Biochemist: The target is an alpha-glucosidase C-terminal domain-containing protein from Jeotgalibaca porci, possibly just one domain of it, and the binder has 79 residues.

Target: NVEKEIADGKIFPYYQKLIQLRKEMPLISDGSYKGILLDDKEVYAYVREKDGQRLLVLNHFYGTDYTLTLPEEYVDEAAEVVIGNYETACLQKEMTLRPYETVAFLLK

Starting binder: GDADAILSSEELSEVFRRKAKEVAALMEEAQKNGEYAPEAREQIAAIFKEILELAEKNGLSEEAKQKIRMRFLLITLAV

In silico complex, binder last:
């Protein structure tokens, strides 16, 4: 159906970008793993780290907007979005995550 | 089991959360071993397929399913 074809048409370029990131960023392929926000019932979050670079990943599992307060140590309004399933994202203290949003930020 | 029934929004989200924790555990174990084991990759792919089947069965929109597909591609390729 047309809606599925349109959705699937965006998956292939996204897939290619993920493969490229894995090849280009040792942090993504070889970084450590540390879960954070472990008490949050709507979000699964973790940090990957290698050679002083940190990647923060936020995963929202619900179909409605969810607002969380980031721990101060992860607030970084200058953080670069590496990849996500929405076109824009900003890492700030009061985060609103959209339905099923996943986003990865490169921290300073 | 629970896969035969239509789930409430909260029940479905809880299943998704549990499945994501299973993926995270597989990725963490692969990192401890210093390489990405083929069995772990197959297990993660099976979990991904199951999540998409549940999303379909429970009538999630095509937009929601696309977000879920993109998330699991990110987790499996980038984590």
């Amino acid at each position: 159906n047309v809606e599925k074809e349109i959705a699937d048409g965006k998956i292939f370029p996204y897939y290619q970008k993920l493969i490229q990131l894995r090849k280009e960023m040792p942090l993504i392929s070889d970084g450590s793993y540390k879960g954070i926000l472990l008490d949050d019932k709507e979000v699964y979050a973790y940090v990957r780290e290698k050679d002083g670079q940190r990647l923060l990943v936020l995963n929202h599992f619900y179909g409605t907007d969810y607002t969380l307060t980031l721990p101060e140590e992860y607030v970084d309004e200058a953080a670069e979005v590496v990849i996500g399933n929405y076109e824009t994202a900003c890492l700030q203290k009061e985060m609103t995550l959209r339905p099923y949003e996943t986003v990865a930020f490169l921290l300073k | 089991g629970d896969a035969d029934a239509i789930l409430s929004s909260e029940e479905l989200s809880e299943v998704f959360r549990r499945k994501a924790k299973e993926v995270a555990a597989l990725m963490e174990e692969a990192q401890k071993n210093g390489e990405y084991a083929p069995e772990a990759r197959e297990q993660i792919a099976a979990i991904f397929k199951e999540i998409l089947e549940l999303a379909e069965k429970n009538g999630l929109s095509e937009e929601a399913k696309q977000k879920i597909r993109m998330r699991f591609l990110l987790i499996t390729l980038a984590v």

How does the binder sit?

Structural biologist: Its first helix lies across the target's Y33, Y44, F61, Y62 and Y100. Its third runs along the target's helical I11, Y14, Y15 and L18 and the loop bearing N85. All the structures and binding outcomes here are computed, not measured. Each mutant is compared with the reference, the best design so far.

Biochemist: What does F16Y/R17H do in the binder's first helix? F16 rests on the target's Y100, and R17 hydrogen-bonds to the backbone of its K41.

Structural biologist: The modelled interface deteriorates sharply. No reliable pose emerges, so the added hydroxyl and the shorter side chain can't be judged separately.

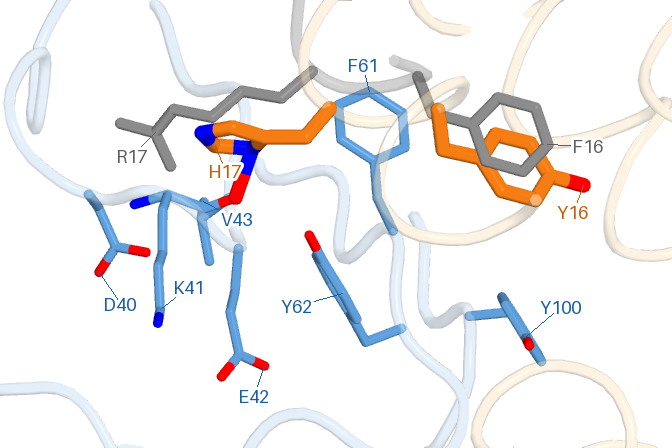
F16Y/R17H near the target's K41, F61, Y62 and Y100, with old side chains gray, new ones orange and target residues blue. Throughout, dashed lines are the polar contacts of just the one model drawn; the description keeps to bonds found in a majority of the models.

Biochemist: And Q31H/K67R? Q31 touches the target's Y33, while K67, in the third helix, lies against its N85 and Y86 and hydrogen-bonds to N85.

Structural biologist: This mutant is predicted to bind far more tightly and becomes the reference. Both positions keep their partners. The binder's R71 gains hydrogen bonds to the target's T102 and Y100 backbone, while the binder's Q66 leaves the target's A7. The third helix may be better seated, but neither mutation can take sole credit.

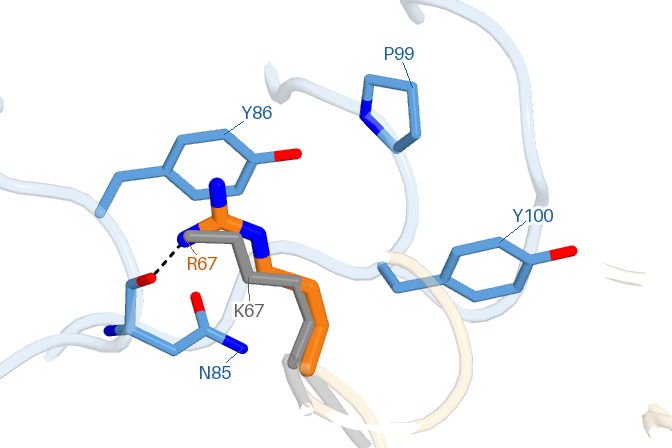
K67R beside the target's N85, Y86, P99 and Y100.

Biochemist: What about R17D/L73F? R17 now only grazes the target's K41 and Y62, and L73, in the third helix, leans on its Y14.

Structural biologist: The pair is predicted to be very damaging, and the binder finds no convincing placement. Aspartate is a poor helix former and phenylalanine adds bulk, so either could be responsible.

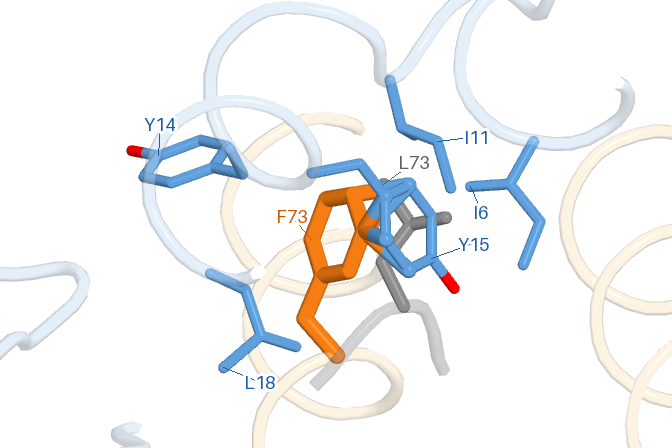
L73F among the target's I11, Y14, Y15 and L18.

Biochemist: R17S/R71D removes that same arginine and another in the third helix. R71 lies on the target's F61, Y100 and T102, hydrogen-bonding to T102 and the H60 and Y100 backbones.

Structural biologist: Affinity is expected to fall steeply, and the pose is uncertain. A short carboxylate probably can't cover those rings, though the serine may also contribute.

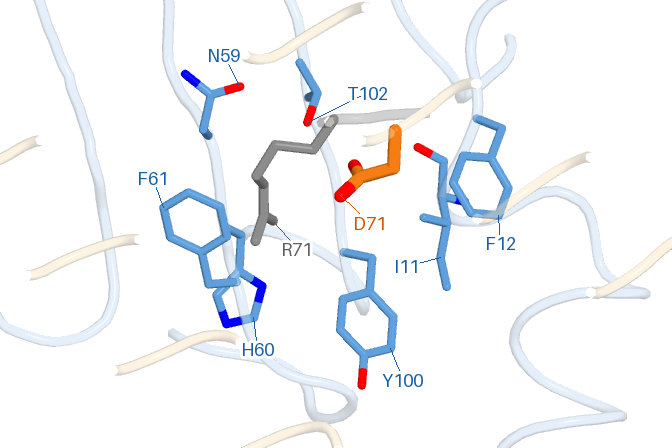
R71D near the target's N59, H60, F61, Y100 and T102.

Biochemist: How does M70F fare? This third-helix methionine nestles against the target's Y14 and N85, with its backbone hydrogen-bonded to Y14.

Structural biologist: It is predicted to diminish binding greatly. The ring keeps both neighbors and reaches the target's K10 and I11, but the backbone bond disappears. The binder's Q66 and L77 also lose the target's I11 and I19, respectively. I suspect the rigid ring displaces the helix.

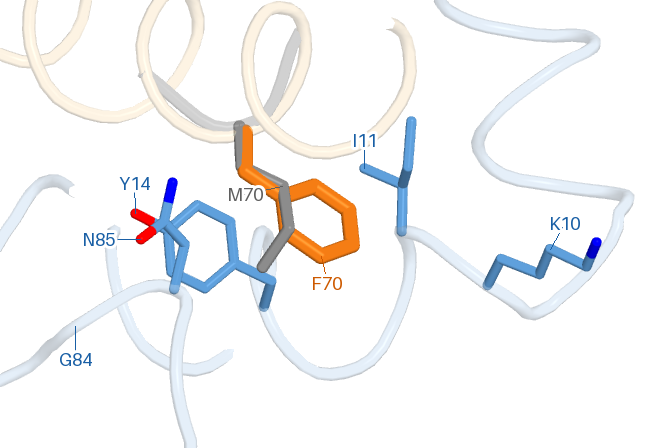
M70F beside the target's K10, I11, Y14 and N85.

Biochemist: M70I/L73F changes that methionine and the leucine, both of which touch the target's Y14. What happens?

Structural biologist: Predicted binding is much weaker. I70 stays against the target's Y14 and N85 without the backbone bond, and F73 trades Y14 for the target's I11. The binder's Q66 and L77 lose the same contacts as with M70F. Branching or bulk may shift the helix.

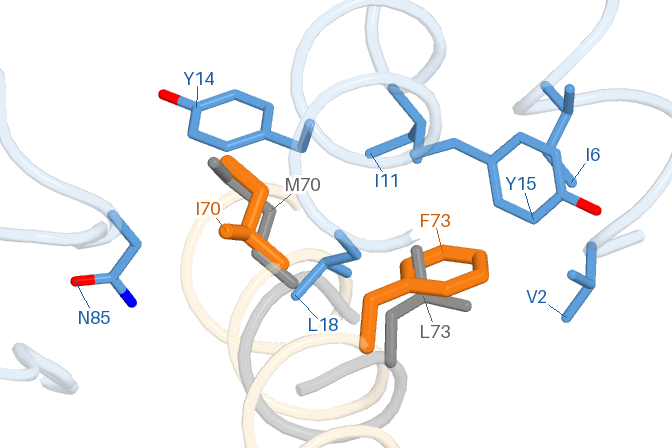
M70I/L73F with the target's I11, Y14, Y15, L18 and N85.

Biochemist: And I75L, late in the third helix? I75 just brushes the target's Y46 and N59.

Structural biologist: It is predicted to be tolerated, with essentially no change, so the reference stands. Leucine settles against the target's Y46, apparently an even exchange between similar hydrophobic side chains.

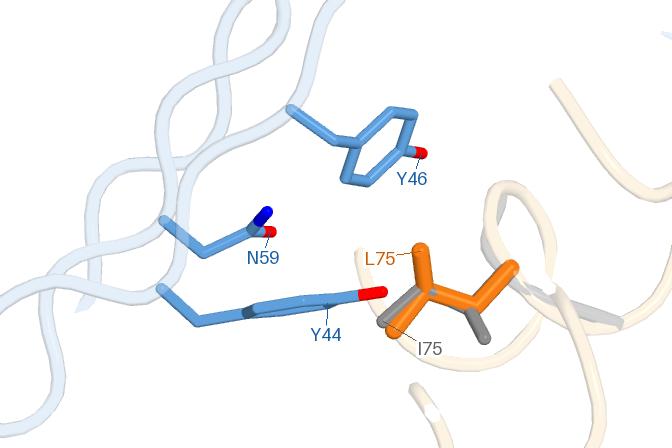
I75L near the target's Y44, Y46 and N59.

Biochemist: What of A20E/M70N? A20, in the first helix, sits on the target's F61, and M70 has its contacts with the target's Y14 and N85.

Structural biologist: The modelled interface deteriorates badly, leaving no trustworthy pose. Putting a charge against an aromatic ring could be costly, as could losing methionine's nonpolar reach.

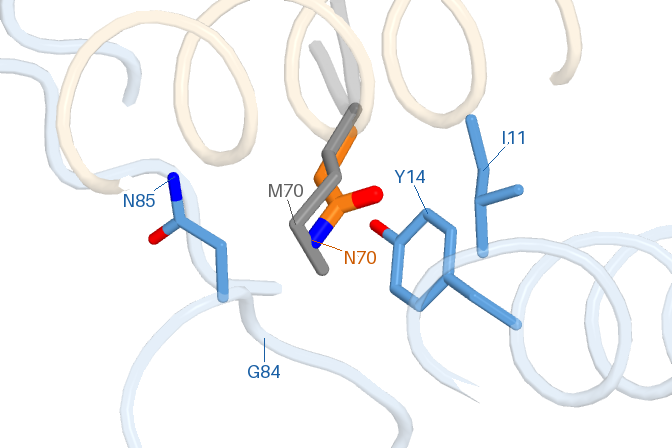
M70N near the target's I11, Y14, G84 and N85.

Biochemist: How about R17V alone, replacing that light touch on the target's K41 and Y62?

Structural biologist: It probably reduces predicted affinity, though that is uncertain, and it isn't kept. Valine meets the target's F61, and the binder's K21 bonds to the target's L38 and D40 backbones. However, the binder's M27, L60 and R71 lose interactions with the target's Y46, Y100 and T102, respectively. The pose seems to shift at some cost.

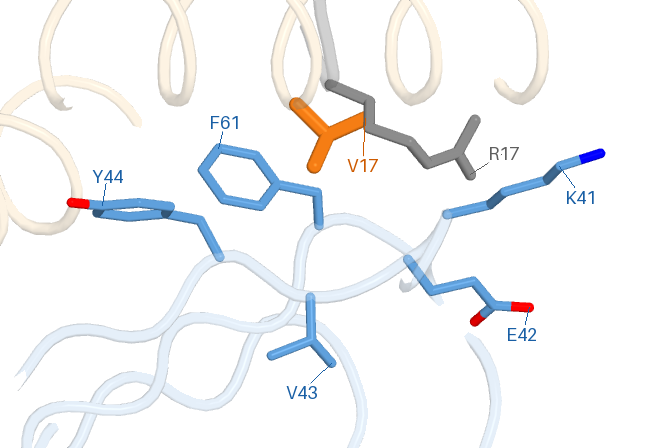
R17V near the target's K41, E42, Y44 and F61, with the old binder superimposed on the new pose.

Biochemist: What does R67Y do? R67 lies along the target's N85 and Y86, hydrogen-bonding to N85.

Structural biologist: The mutant is predicted to bind far more weakly and has no dependable pose. Lysine and arginine both fit here, so this loop plausibly prefers a long, flexible, positive side chain to a stiff ring.

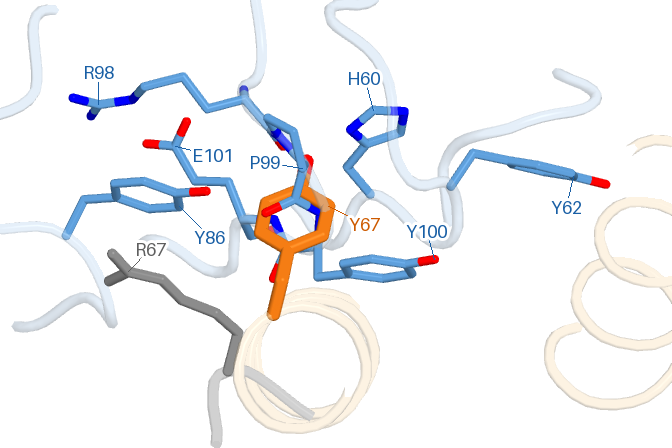
R67Y near the target's Y86, P99 and Y100, with the mutant superimposed on the earlier pose.

Biochemist: And K49E? K49 is in the second helix and has no lasting contact with the target.

Structural biologist: The charge reversal is predicted to boost binding, and it joins the reference. E49 makes no lasting contact either, although the binder's V79 now touches the target's L18. The contacts don't really explain the gain.

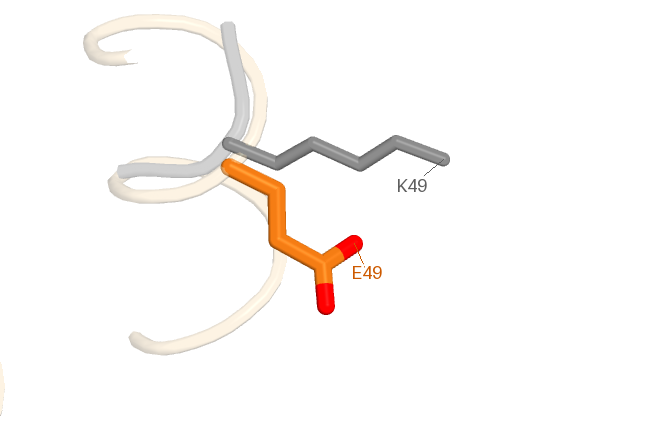
K49E, with no target residue near enough to be drawn.

Biochemist: What about M27L/L77I? M27, in the first helix, spans the target's Y33, Y44 and Y46. L77, ending the third, touches its Y15, L18, I19 and R22.

Structural biologist: That is expected to reduce affinity. I77 keeps those partners, but L27 retains only Y33. The binder's V79 loses the target's L18 and I28, and the binder's R41 approaches the target's like-charged R22. Methionine's reach may matter, though the isoleucine could share the blame.

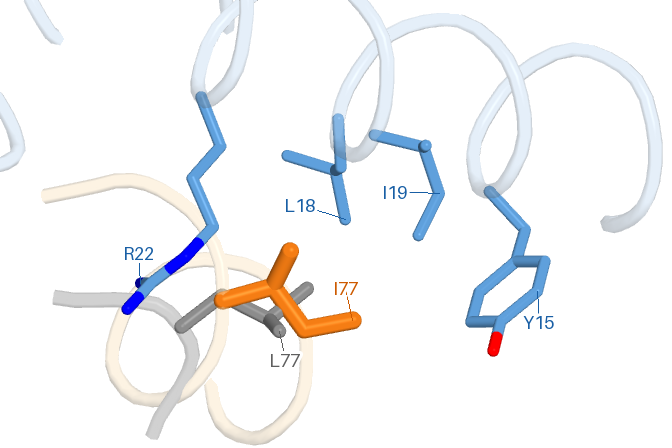
L77I among the target's Y15, L18, I19 and R22.

Biochemist: How does R69M turn out? R69, in the third helix, forms a salt bridge with the target's E5.

Structural biologist: Computed binding weakens greatly. Methionine lies against the target's V2, E5 and I11 but cannot pair charges, and the binder's L60 and R71 both lose the target's Y100. The salt bridge may help position the helix.

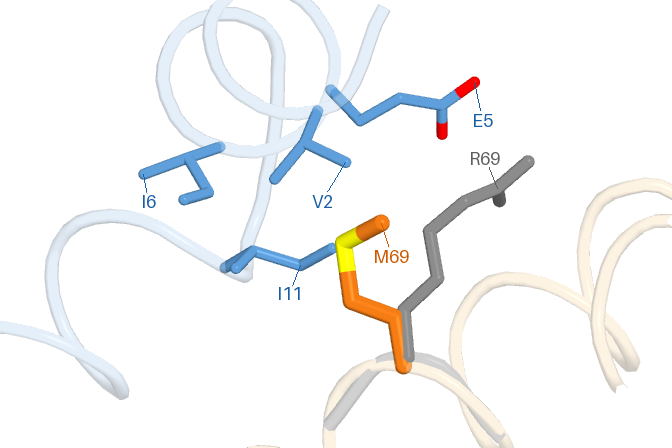
R69M beside the target's V2, E5, I6 and I11.

Biochemist: And V23I/R71M? V23, in the first helix, hardly reaches the target's Y44. R71 covers the target's N59, F61, Y100 and T102 and donates hydrogen bonds there.

Structural biologist: The modelled interface improves, making this the reference. M71 covers the same residues without those bonds. The binder's I23, F48 and I51 now meet the target's F61, and the binder's R17 forms a salt bridge with the target's E42. A hydrophobic cluster around F61 likely outweighs the lost bonds, but the credit belongs to the pair.

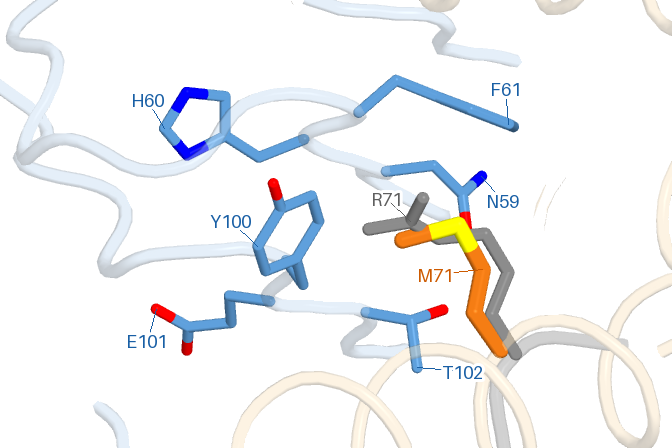
R71M with the target's N59, F61, Y100 and T102.

Biochemist: What does L74F/L77Y do in the third helix? L74 touches the target's L18, and L77 its Y15, L18 and I19.

Structural biologist: It is predicted to diminish binding. F74 reaches the target's V57, I83 and T102, and Y77 hydrogen-bonds to its Y15. Both lose the target's L18, however, and the binder's M71 and I75 leave the target's N59. The larger rings may prop the helix away.

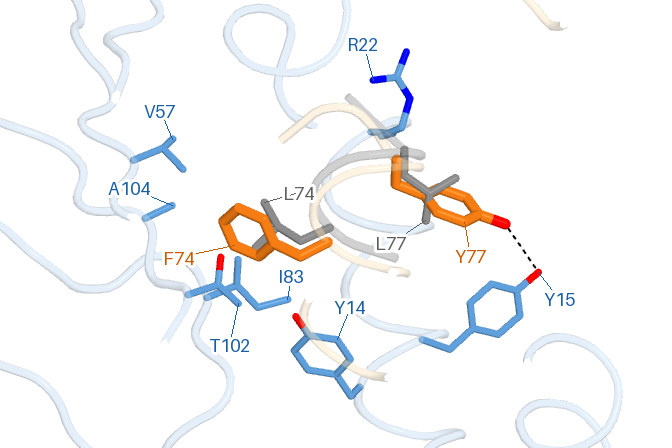
L74F/L77Y near the target's Y15, R22, V57, I83 and T102.

Biochemist: What about M71N/L74F, with M71 on the target's N59, F61, Y100 and T102, and L74 on its L18?

Structural biologist: A large loss of affinity is predicted. N71 bonds to the target's H60, Y100 and E101 backbones, while F74 keeps the target's L18 and adds neighbors such as V57 and I83. Yet the binder's R17, I23 and M27 lose the target's E42, F61 and Y33, respectively. The local gains seem to come at the first helix's expense.

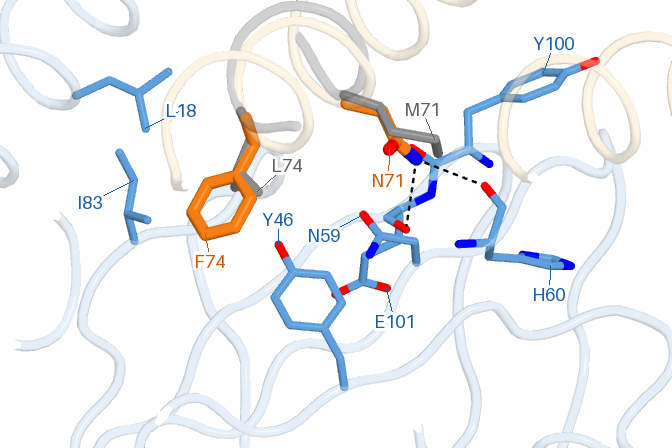
M71N/L74F near the target's L18, H60, I83, Y100 and E101.

Biochemist: And F16E/I75V? F16 lies against the target's Y62 and Y100, and I75 against its Y44 and N59.

Structural biologist: The modelled interface deteriorates. E16 keeps both tyrosines and hydrogen-bonds to Y100, but V75 scarcely reaches N59, and the binder's M27 loses the target's Y46. One new bond probably can't repay the lost hydrophobic surface.

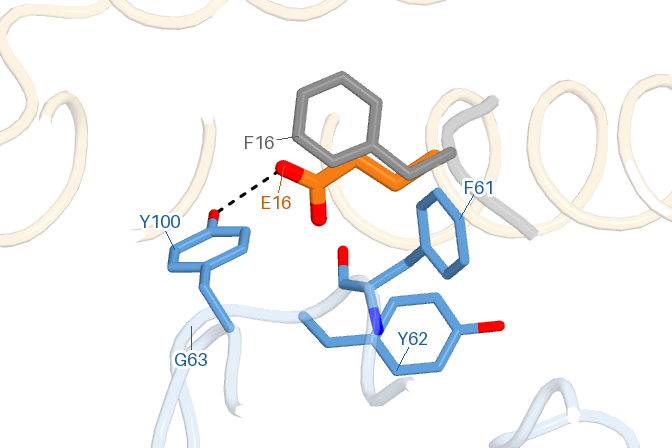
F16E beside the target's F61, Y62 and Y100.

Biochemist: Which design comes out best overall?

Structural biologist: The one carrying V23I/Q31H/K49E/K67R/R71M. It has a confidently modelled interface and is predicted to bind far more tightly than the start.

Final binder: GDADAILSSEELSEVFRRKAKEIAALMEEAHKNGEYAPEAREQIAAIFEEILELAEKNGLSEEAKQRIRMMFLLITLAV

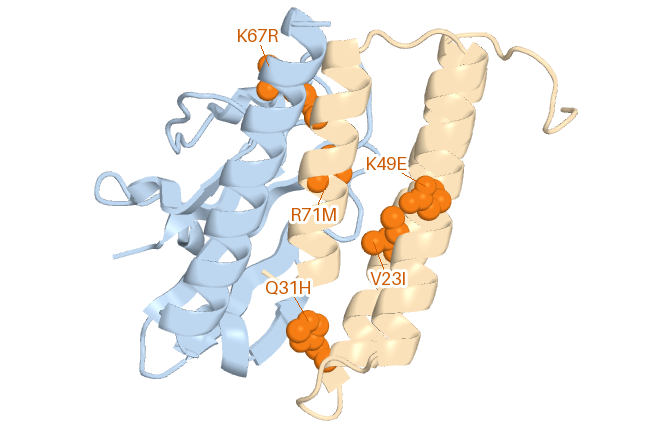
The final complex, with the target pale blue, the binder pale orange and side chains that differ from the start as orange spheres.

Biochemist: So what does this target want from a binder?

Structural biologist: The predictions favor hydrophobic cover for its aromatic residues. That means the binder's F16 on the target's Y62 and Y100, the binder's A20, I23, F48, I51 and M71 around the target's F61, and the binder's M27 across the target's Y33, Y44 and Y46. Against the target's helical face, they favor methionine at binder position 70 and leucines at 73, 74 and 77, while 75 accepts isoleucine or leucine. They also favor arginine at binder positions 17, 67 and 69, near the target's E42, N85 and E5, respectively.

The changes they disfavor are aromatic rings at binder positions 67 and 70 and loss of arginine at 69. With less certainty, since these mutations come in pairs, they also disfavor rings at 73, 74 and 77 and acidic or short polar side chains at 16, 20, 70 and 71. Extra contacts at one position seem to be worth little if they unseat the rest of the binder.